# Fitting a minibinder to a putative pterin-4-alpha-carbinolamine dehydratase

A phenylalanine presents its ring at one side of a mostly helical site on our target, a putative bacterial pterin-4-alpha-carbinolamine dehydratase. A 91-residue minibinder meets this site with its third and fourth helices. All structures and binding outcomes here are computed predictions, with nothing measured in an assay.

Target: MQTQSARLSDEEIQVRLLGISDWQLERGELQSTFSLASFPQAIFFVDAIAHIAEVEQHHPDIGIAYDKVTLRIATHSAGGITEKDFKLARRVNQLWQVLSAL

Starting binder: DEEIKMSRNIKELAEKIADALENMPPEEAKRIIKNAVEKFEDEDDVISFLIYLIALLIKGFGGMDKEKARRLLNIAFSVLQEYLKRKKEKQ

Predicted complex (target, then binder):
């Protein structure tokens, strides 16, 4: 029933990870940790991610530890990683690439 | 080459808008952001523009009043949400 996005094979996942170098596969989830310049910036980063998730209709697990934000993305209904997970990660990377460039 | 030029245009416009917003009242910001969005026809370009703008506003907090920065971010978020709502309502 949950076939809107097909579960990716391990090989397909590894190939796609090459395009988002800030991410890795941890315990069956796409995971990345971002270090912001301050706690308020970390909170704004999370707020932006929440809006991106609503746009993509796909939501990450979000952890905040002071100035560090950890995201974990998977498609539980598909039993693994799908293209939706990578699309969300790529949008987060667009945001991060601008924030980290300076 | 065309995609590369469009990507540069998106980043350049976002930077121009962010610089302008630092020096103006937040109540004018929504109009200016919406006018900038109208320059793009492709949905991915609109979303990319807004994401870049949001990132620049987040980074600019150190030189901008915190209340103003929060208001500008909320305005940029609302433009993004309104844009996608209109696209879904149009078949």
């Amino acid at each position: 029933m949950q076939t809107q996005s097909a579960r990716l094979s391990d090989e397909e996942i590894q190939v796609r990870l090459l395009g988002i170098s800030d991410w890795q596969l941890e315990r069956g989830e796409l995971q990345s940790t971002f270090s912001l310049a301050s706690f308020p910036q970390a909170i704004f980063f999370v707020d932006a991610i929440a809006h991106i998730a609503e746009v993509e209709q796909h939501h990450p697990d979000i952890g905040i530890a002071y100035d560090k934000v950890t995201l974990r993305i998977a498609t539980h209904s598909a039993g693994g990683i799908t293209e939706k997970d990578f699309k969300l990660a790529r949008r987060v990377n667009q945001l991060w690439q601008v924030l980290s460039a300076l | 080459d065309e995609e590369i030029k469009m990507s540069r245009n998106i980043k350049e416009l976002a930077e121009k808008i962010a610089d302008a917003l630092e020096n103006m009242p937040p109540e004018e910001a929504k109009r200016i952001i919406k006018n900038a969005v109208e320059k793009f026809e492709d949905e991915d370009d609109v979303i990319s523009f807004l994401i870049y703008l949001i990132a620049l506003l987040i980074k600019g907090f150190g030189g901008m009043d915190k209340e103003k920065a929060r208001r500008l971010l909320n305005i940029a978020f609302s433009v993004l949400q309104e844009y996608l709502k209109r696209k879904k309502e149009k078949q």

Each design mutates the baseline, meaning the best binder so far.

## Design 1

Q: In binder helix 3, A55 rests against target L95, V98 and L99, while K59 touches target L102 and hydrogen-bonds to the target's L99 backbone. Might A55P+K59R be expected to bind more poorly?

A: Yes, far poorer binding is expected, with no reliable pose. Proline probably disrupts the helix, though arginine may contribute to the loss.

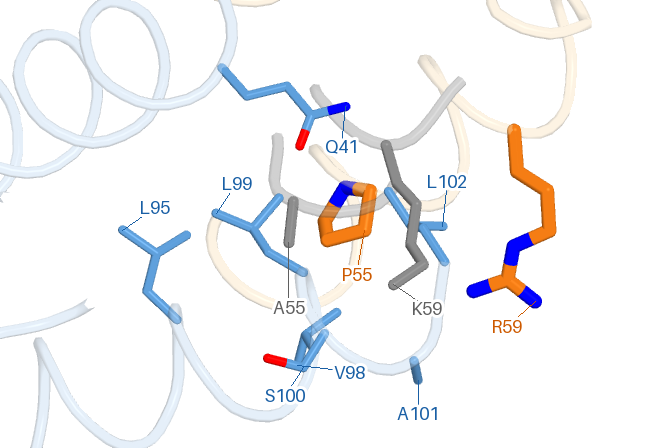
A55P+K59R near target L95, V98, L99 and L102, with old side chains gray, new ones orange and target residues blue. Dashes in these pictures mark polar contacts in a single prediction; a bond that most other predictions lack is treated as absent in the text.

## Design 2

Q: Binder I58, in helix 3, contacts target Q41, F44 and L99, and its backbone hydrogen-bonds to Q41. Is the interaction likely to be reinforced by I58S?

A: No, it is likely to be badly undermined, and the placement becomes uncertain. Small, polar serine presumably leaves this hydrophobic patch unfilled.

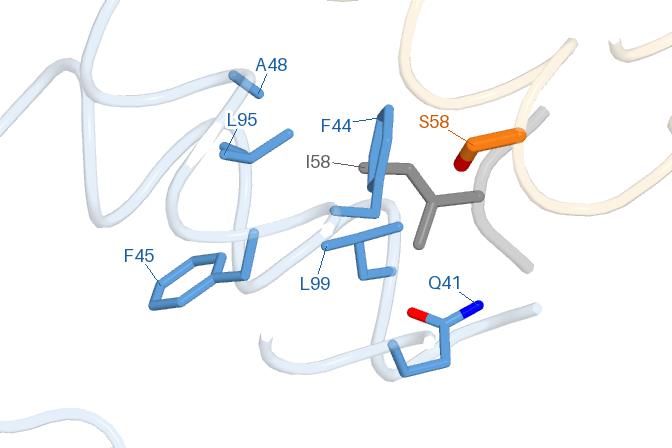
I58S beside target Q41, F44 and L99.

## Design 3

Q: Binder L80, in helix 4, leans on target V55. Is L80V predicted to be beneficial, detrimental or neutral?

A: Roughly neutral, so leucine stays. The shorter valine loses steady contact, and other contacts shift: binder I54 now reaches target A48, and binder L73 reaches target H51. These gains may offset the losses.

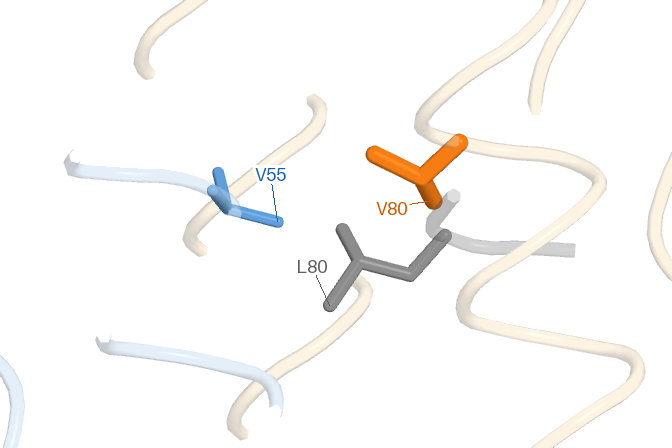
L80V beside target V55.

## Design 4

Q: A55Q replaces the binder methyl group facing target L95, V98 and L99. Would it be preferred over the baseline?

A: No, the baseline is predicted to bind far better. The variant finds no dependable pose, probably because glutamine is too long and polar for this close, greasy contact.

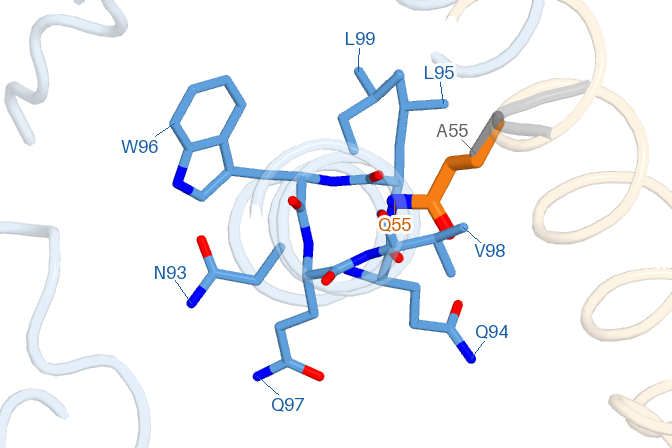
A55Q, laid onto the earlier pose, near target L95, V98 and L99.

## Design 5

Q: A55S adds just a hydroxyl to that same binder alanine. Can it out-bind the baseline in the prediction?

A: No, it falls far short and has no convincing placement. Even one extra polar group seems hard to accommodate against the target's leucines and valine.

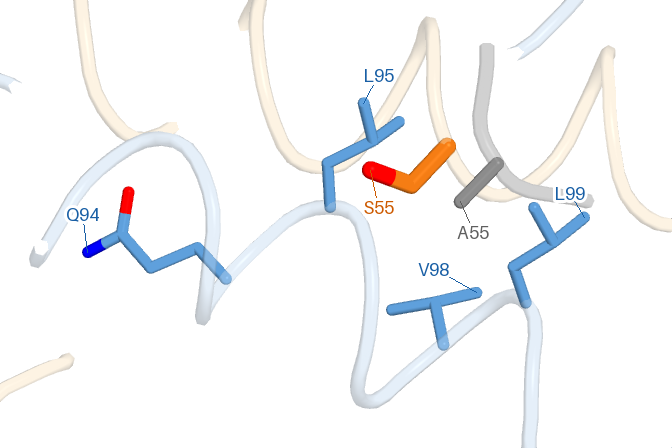
A55S near target L95, V98 and L99.

## Design 6

Q: Binder Y52, in helix 3, lies against target V98, and binder K59 reaches target L99 and L102. Would you expect Y52H+K59F to help engagement?

A: No, it should hinder engagement severely, and no clear pose emerges. Histidine offers less hydrophobic surface, and phenylalanine cannot make lysine's hydrogen bond. Either could be responsible.

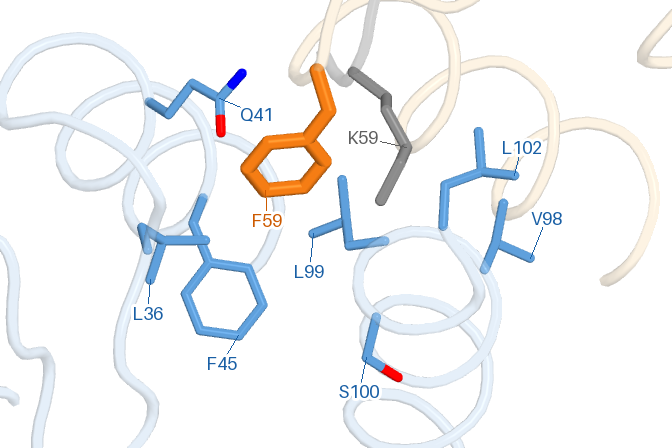
K59F, laid onto the earlier pose, near target V98, L99 and L102.

## Design 7

Q: In helix 3, binder D44 forms a salt bridge with target R91, and binder L56 touches target V98. Might D44I+L56T be expected to bind more poorly?

A: Yes, much poorer binding is expected, without a trustworthy pose. Isoleucine removes the charge pair, while threonine is more polar and less suited to a helix than leucine. Their effects cannot be separated.

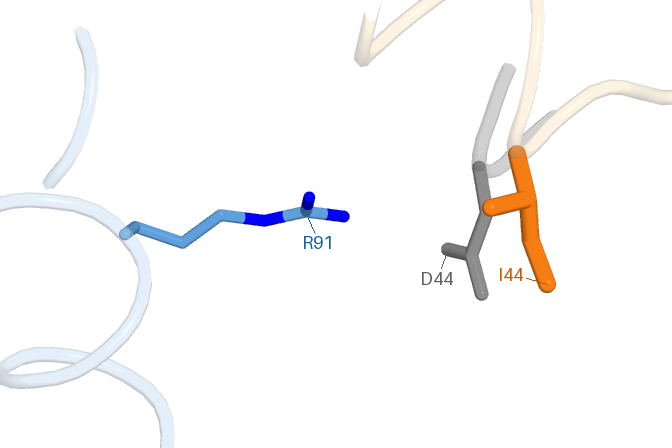
D44I, laid onto the earlier pose, beside target R91.

## Design 8

Q: Binder A55 sits against target L95, V98 and L99, while binder A69, in helix 4, has no steady target contact. Is the interaction likely to be reinforced by A55G+A69L?

A: Yes, it is likely reinforced, and this becomes the baseline. G55 only grazes the same target residues, and L69 brushes target F44. Glycine may relieve crowding and leucine may add hydrophobic cover, but neither is tested alone.

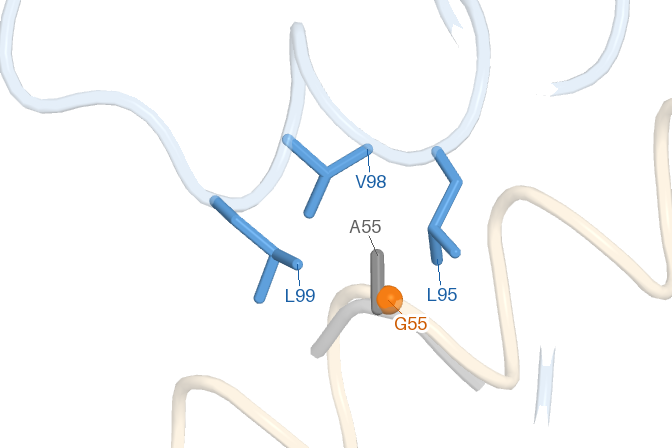
A55G near target L95, V98 and L99.

## Design 9

Q: Binder I47, in helix 3, contacts target V55 and R91, and binder R70, in helix 4, skims target F44. Which predicted label fits I47E+R70V: beneficial, detrimental or neutral?

A: Detrimental. E47 gains a salt bridge with target R91 but loses target V55, while V70 settles against target F44. The new charge pair may not repay the lost hydrophobic contact, though removing arginine could also matter.

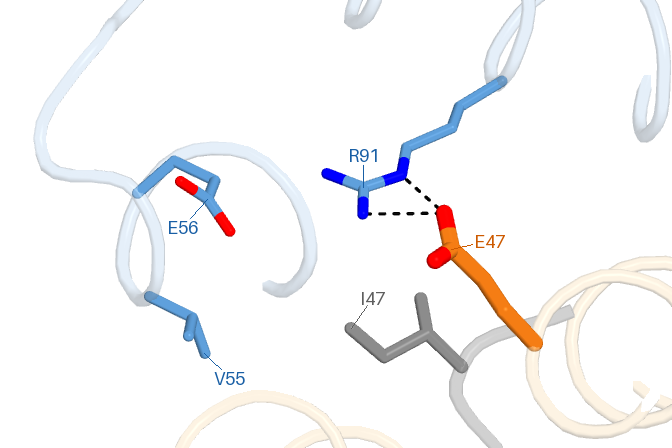
I47E near target V55, E56 and R91.

## Design 10

Q: Binder I51, in helix 3, nestles among target I52, R91, Q94 and L95, and binder L80 meets target V55. Would I51M+L80F be preferred over the baseline?

A: No, the baseline is predicted to bind better. F80 keeps its partner, but M51 loses target R91 and L95, and binder S48 loses its hydrogen bond to R91. Methionine may fit this hollow less snugly, or the bulky ring may shift the helices.

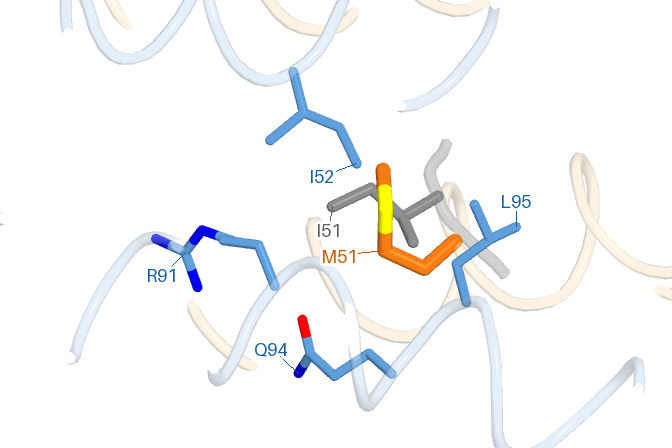
I51M among target I52, R91, Q94 and L95.

## Design 11

Q: Binder F77, in helix 4, covers target D47, A48 and H51. Can F77P out-bind the baseline?

A: No, it is predicted to fall far short. P77 retains only target H51, which also gains a hydrogen bond from binder N74. Losing the broad ring and straining the helix probably outweigh that gain.

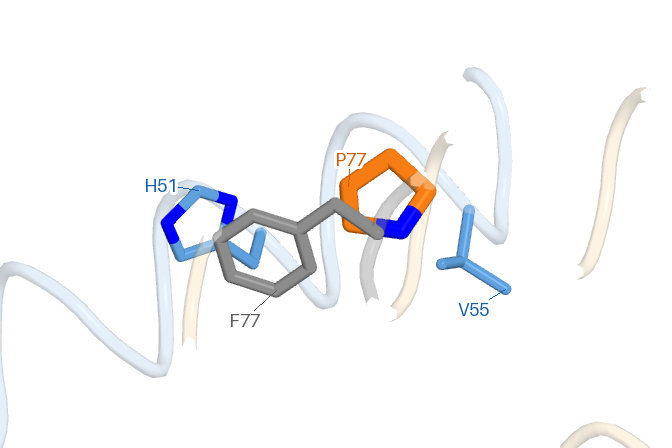
F77P near target H51 and V55, with the old binder laid onto the new pose.

## Design 12

Q: F77Y adds a hydroxyl to the binder ring lying over target D47, A48 and H51. Would you expect it to help engagement?

A: Yes, it should help greatly, and it becomes the baseline. Y77 stays against target A48 and H51 and hydrogen-bonds to the A48 backbone, while binder F61 gains contact with target P40. Tyrosine seems to supply a polar anchor while preserving aromatic packing.

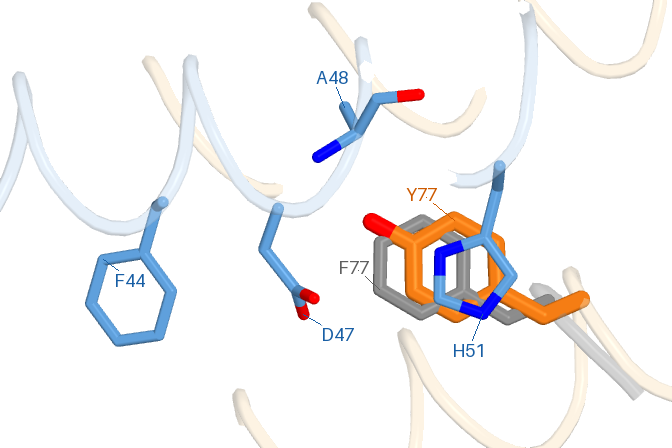
F77Y near target F44, D47, A48 and H51.

## Design 13

Q: Binder K59 now hydrogen-bonds to the backbone of target A101, and binder L69 rests on target F44. Might K59F+L69N be expected to bind more poorly?

A: Yes, far poorer binding is expected, with the pose unresolved. The pair removes a hydrogen-bond donor and puts a polar amide beside an aromatic ring. K59F is suspect, having also appeared in design 6, but is never isolated.

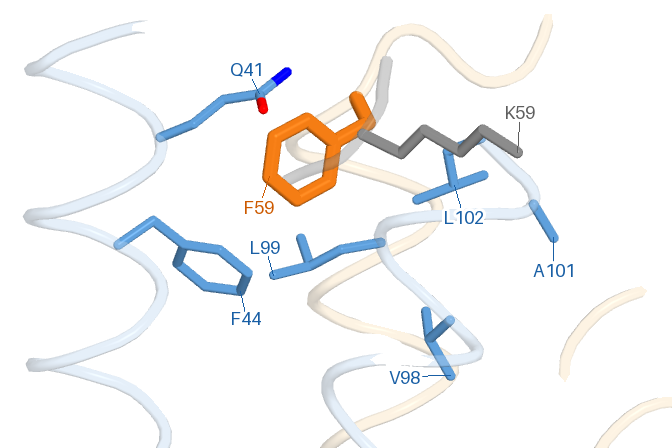
K59F near target V98, L99, A101 and L102.

## Design 14

Q: Binder L69 touches target F44, and binder Y77 contacts target A48 and H51, bonding to the A48 backbone. Is the interaction likely to be reinforced by L69M+Y77N?

A: No, it is likely to be heavily undermined. M69 has no steady contact, and N77 keeps target H51 but trades A48 for a hydrogen bond to target D47. New contacts from binder L80 and Q81 to target H51 apparently cannot replace the lost packing.

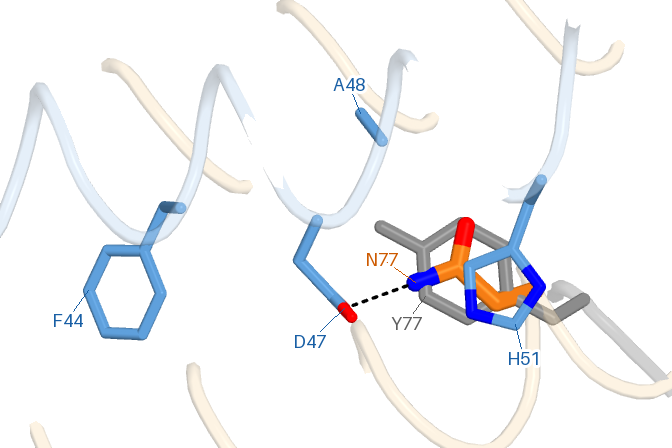
Y77N near target D47, A48 and H51.

## Design 15

Q: Binder I51 contacts target I52, R91, Q94 and L95. Binder Y52 lies on target Q94 and V98 and hydrogen-bonds to target Q97. Is I51L+Y52E predicted to be beneficial, detrimental or neutral?

A: Strongly detrimental, with no reliable placement. Glutamate puts a charge where a ring covered valine, and leucine's different branching may also fit poorly.

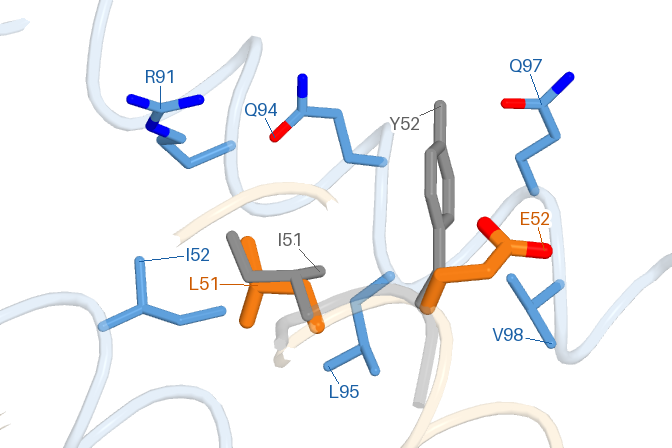
I51L+Y52E, laid onto the earlier pose, near target I52, R91, Q94, L95, Q97 and V98.

## Design 16

Q: Binder D44 pairs with target R91, and binder G55 lightly touches target L95, V98 and L99. Would D44K+G55D be preferred over the baseline?

A: No, the baseline is predicted to bind far better, and the variant lacks a settled pose. Lysine probably repels the arginine, while aspartate would force a charge into a tight hydrophobic spot. Either might be enough.

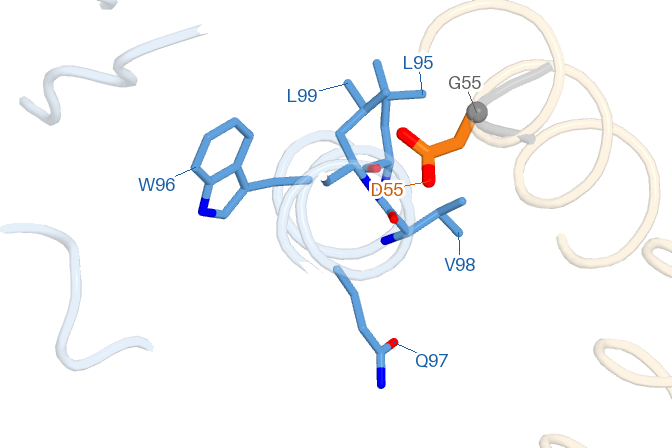
G55D, laid onto the earlier pose, near target L95, V98 and L99.

## Design 17

Q: I58V trims one carbon from the binder side chain touching target Q41, F44 and L99. Can it out-bind the baseline?

A: No, it is predicted to fall far short. V58 keeps target F44 and L99 but loses Q41, and binder F61 loses target P40, although binder K59 gains L99. Together with I58S, this suggests that the position needs isoleucine's full bulk.

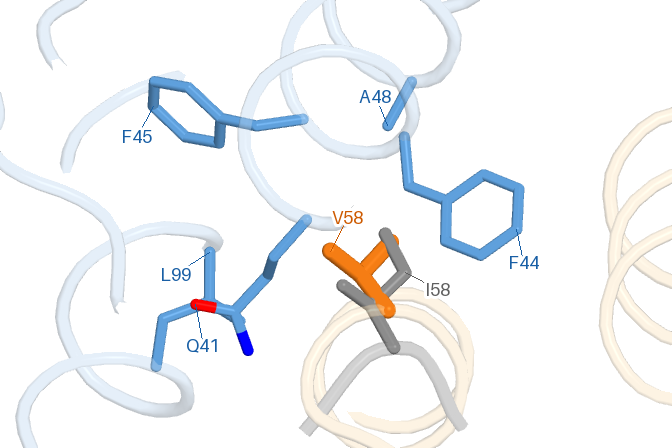
I58V near target Q41, F44 and L99.

## Design 18

Q: Binder S7 and I17, both in helix 1, make no steady contact with the target. Would you expect S7E+I17V to help engagement?

A: Yes, it should help, and it becomes the baseline. E7 just brushes target Q94, V17 still has no steady contact, and binder K59 gains packing against target L99. These small changes do not clearly explain the improvement.

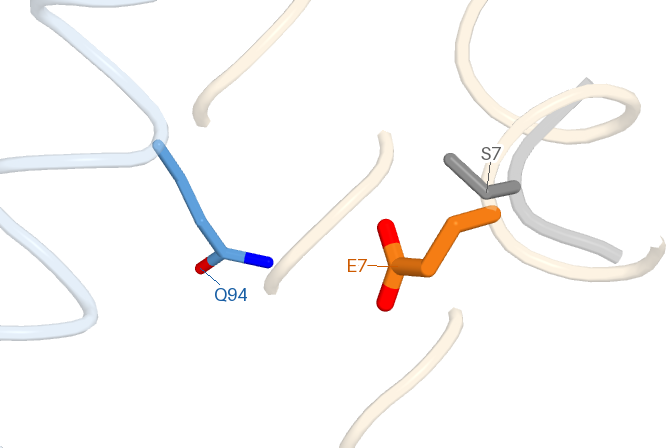
S7E beside target Q94.

## Design 19

Q: Binder K66, in helix 4, has no steady target contact. Might K66D be expected to bind more poorly?

A: No, binding should be similar, and lysine stays. D66 only skims target F44, so the charge at this peripheral position seems to matter little.

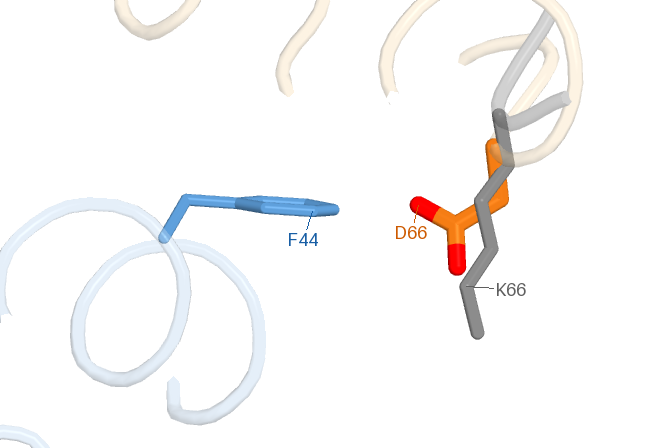
K66D beside target F44.

## The final binder

Design 18 is the best overall, carrying S7E+I17V+A55G+A69L+F77Y. It is predicted to bind far better than the start, with a confidently modelled interface.

Final binder: DEEIKMERNIKELAEKVADALENMPPEEAKRIIKNAVEKFEDEDDVISFLIYLIGLLIKGFGGMDKEKLRRLLNIAYSVLQEYLKRKKEKQ

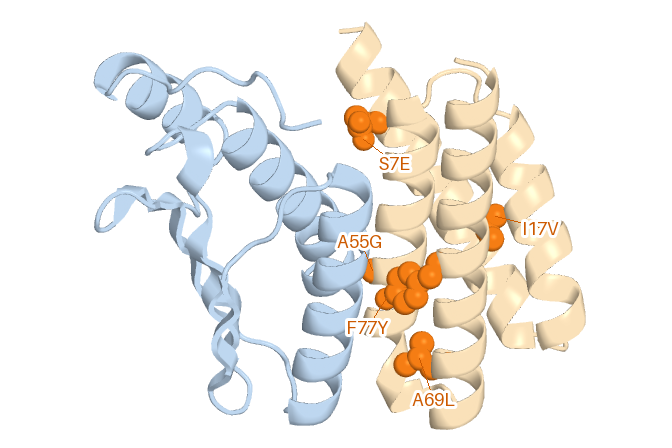
The final complex, with the target pale blue, the binder pale orange and side chains that differ from the start shown as orange spheres.

## What the target wants

The predictions favor a closely fitted hydrophobic core on binder helix 3. Binder I58 covers target Q41, F44 and L99, and binder I47 and I51 meet the region around target R91. Binder Y52 and L56 cover target V98. Position 55 does best with glycine or alanine against target L95, V98 and L99.

On helix 4, the clearest predicted gain comes from tyrosine at 77, which combines a ring against target H51 with a hydrogen bond to the target's A48 backbone. Binder L69 joins F61, R70 and L73 around target F44. Positions 66 and 80 tolerate some change.

At the edges, the favored designs keep binder D44 paired with target R91 and binder K59 bonded to the target backbone, though neither is tested alone. The predictions argue against shrinking binder positions 58 or 77, putting larger or polar side chains at 55, placing proline in the contact helices, and trading hydrophobic packing for charge.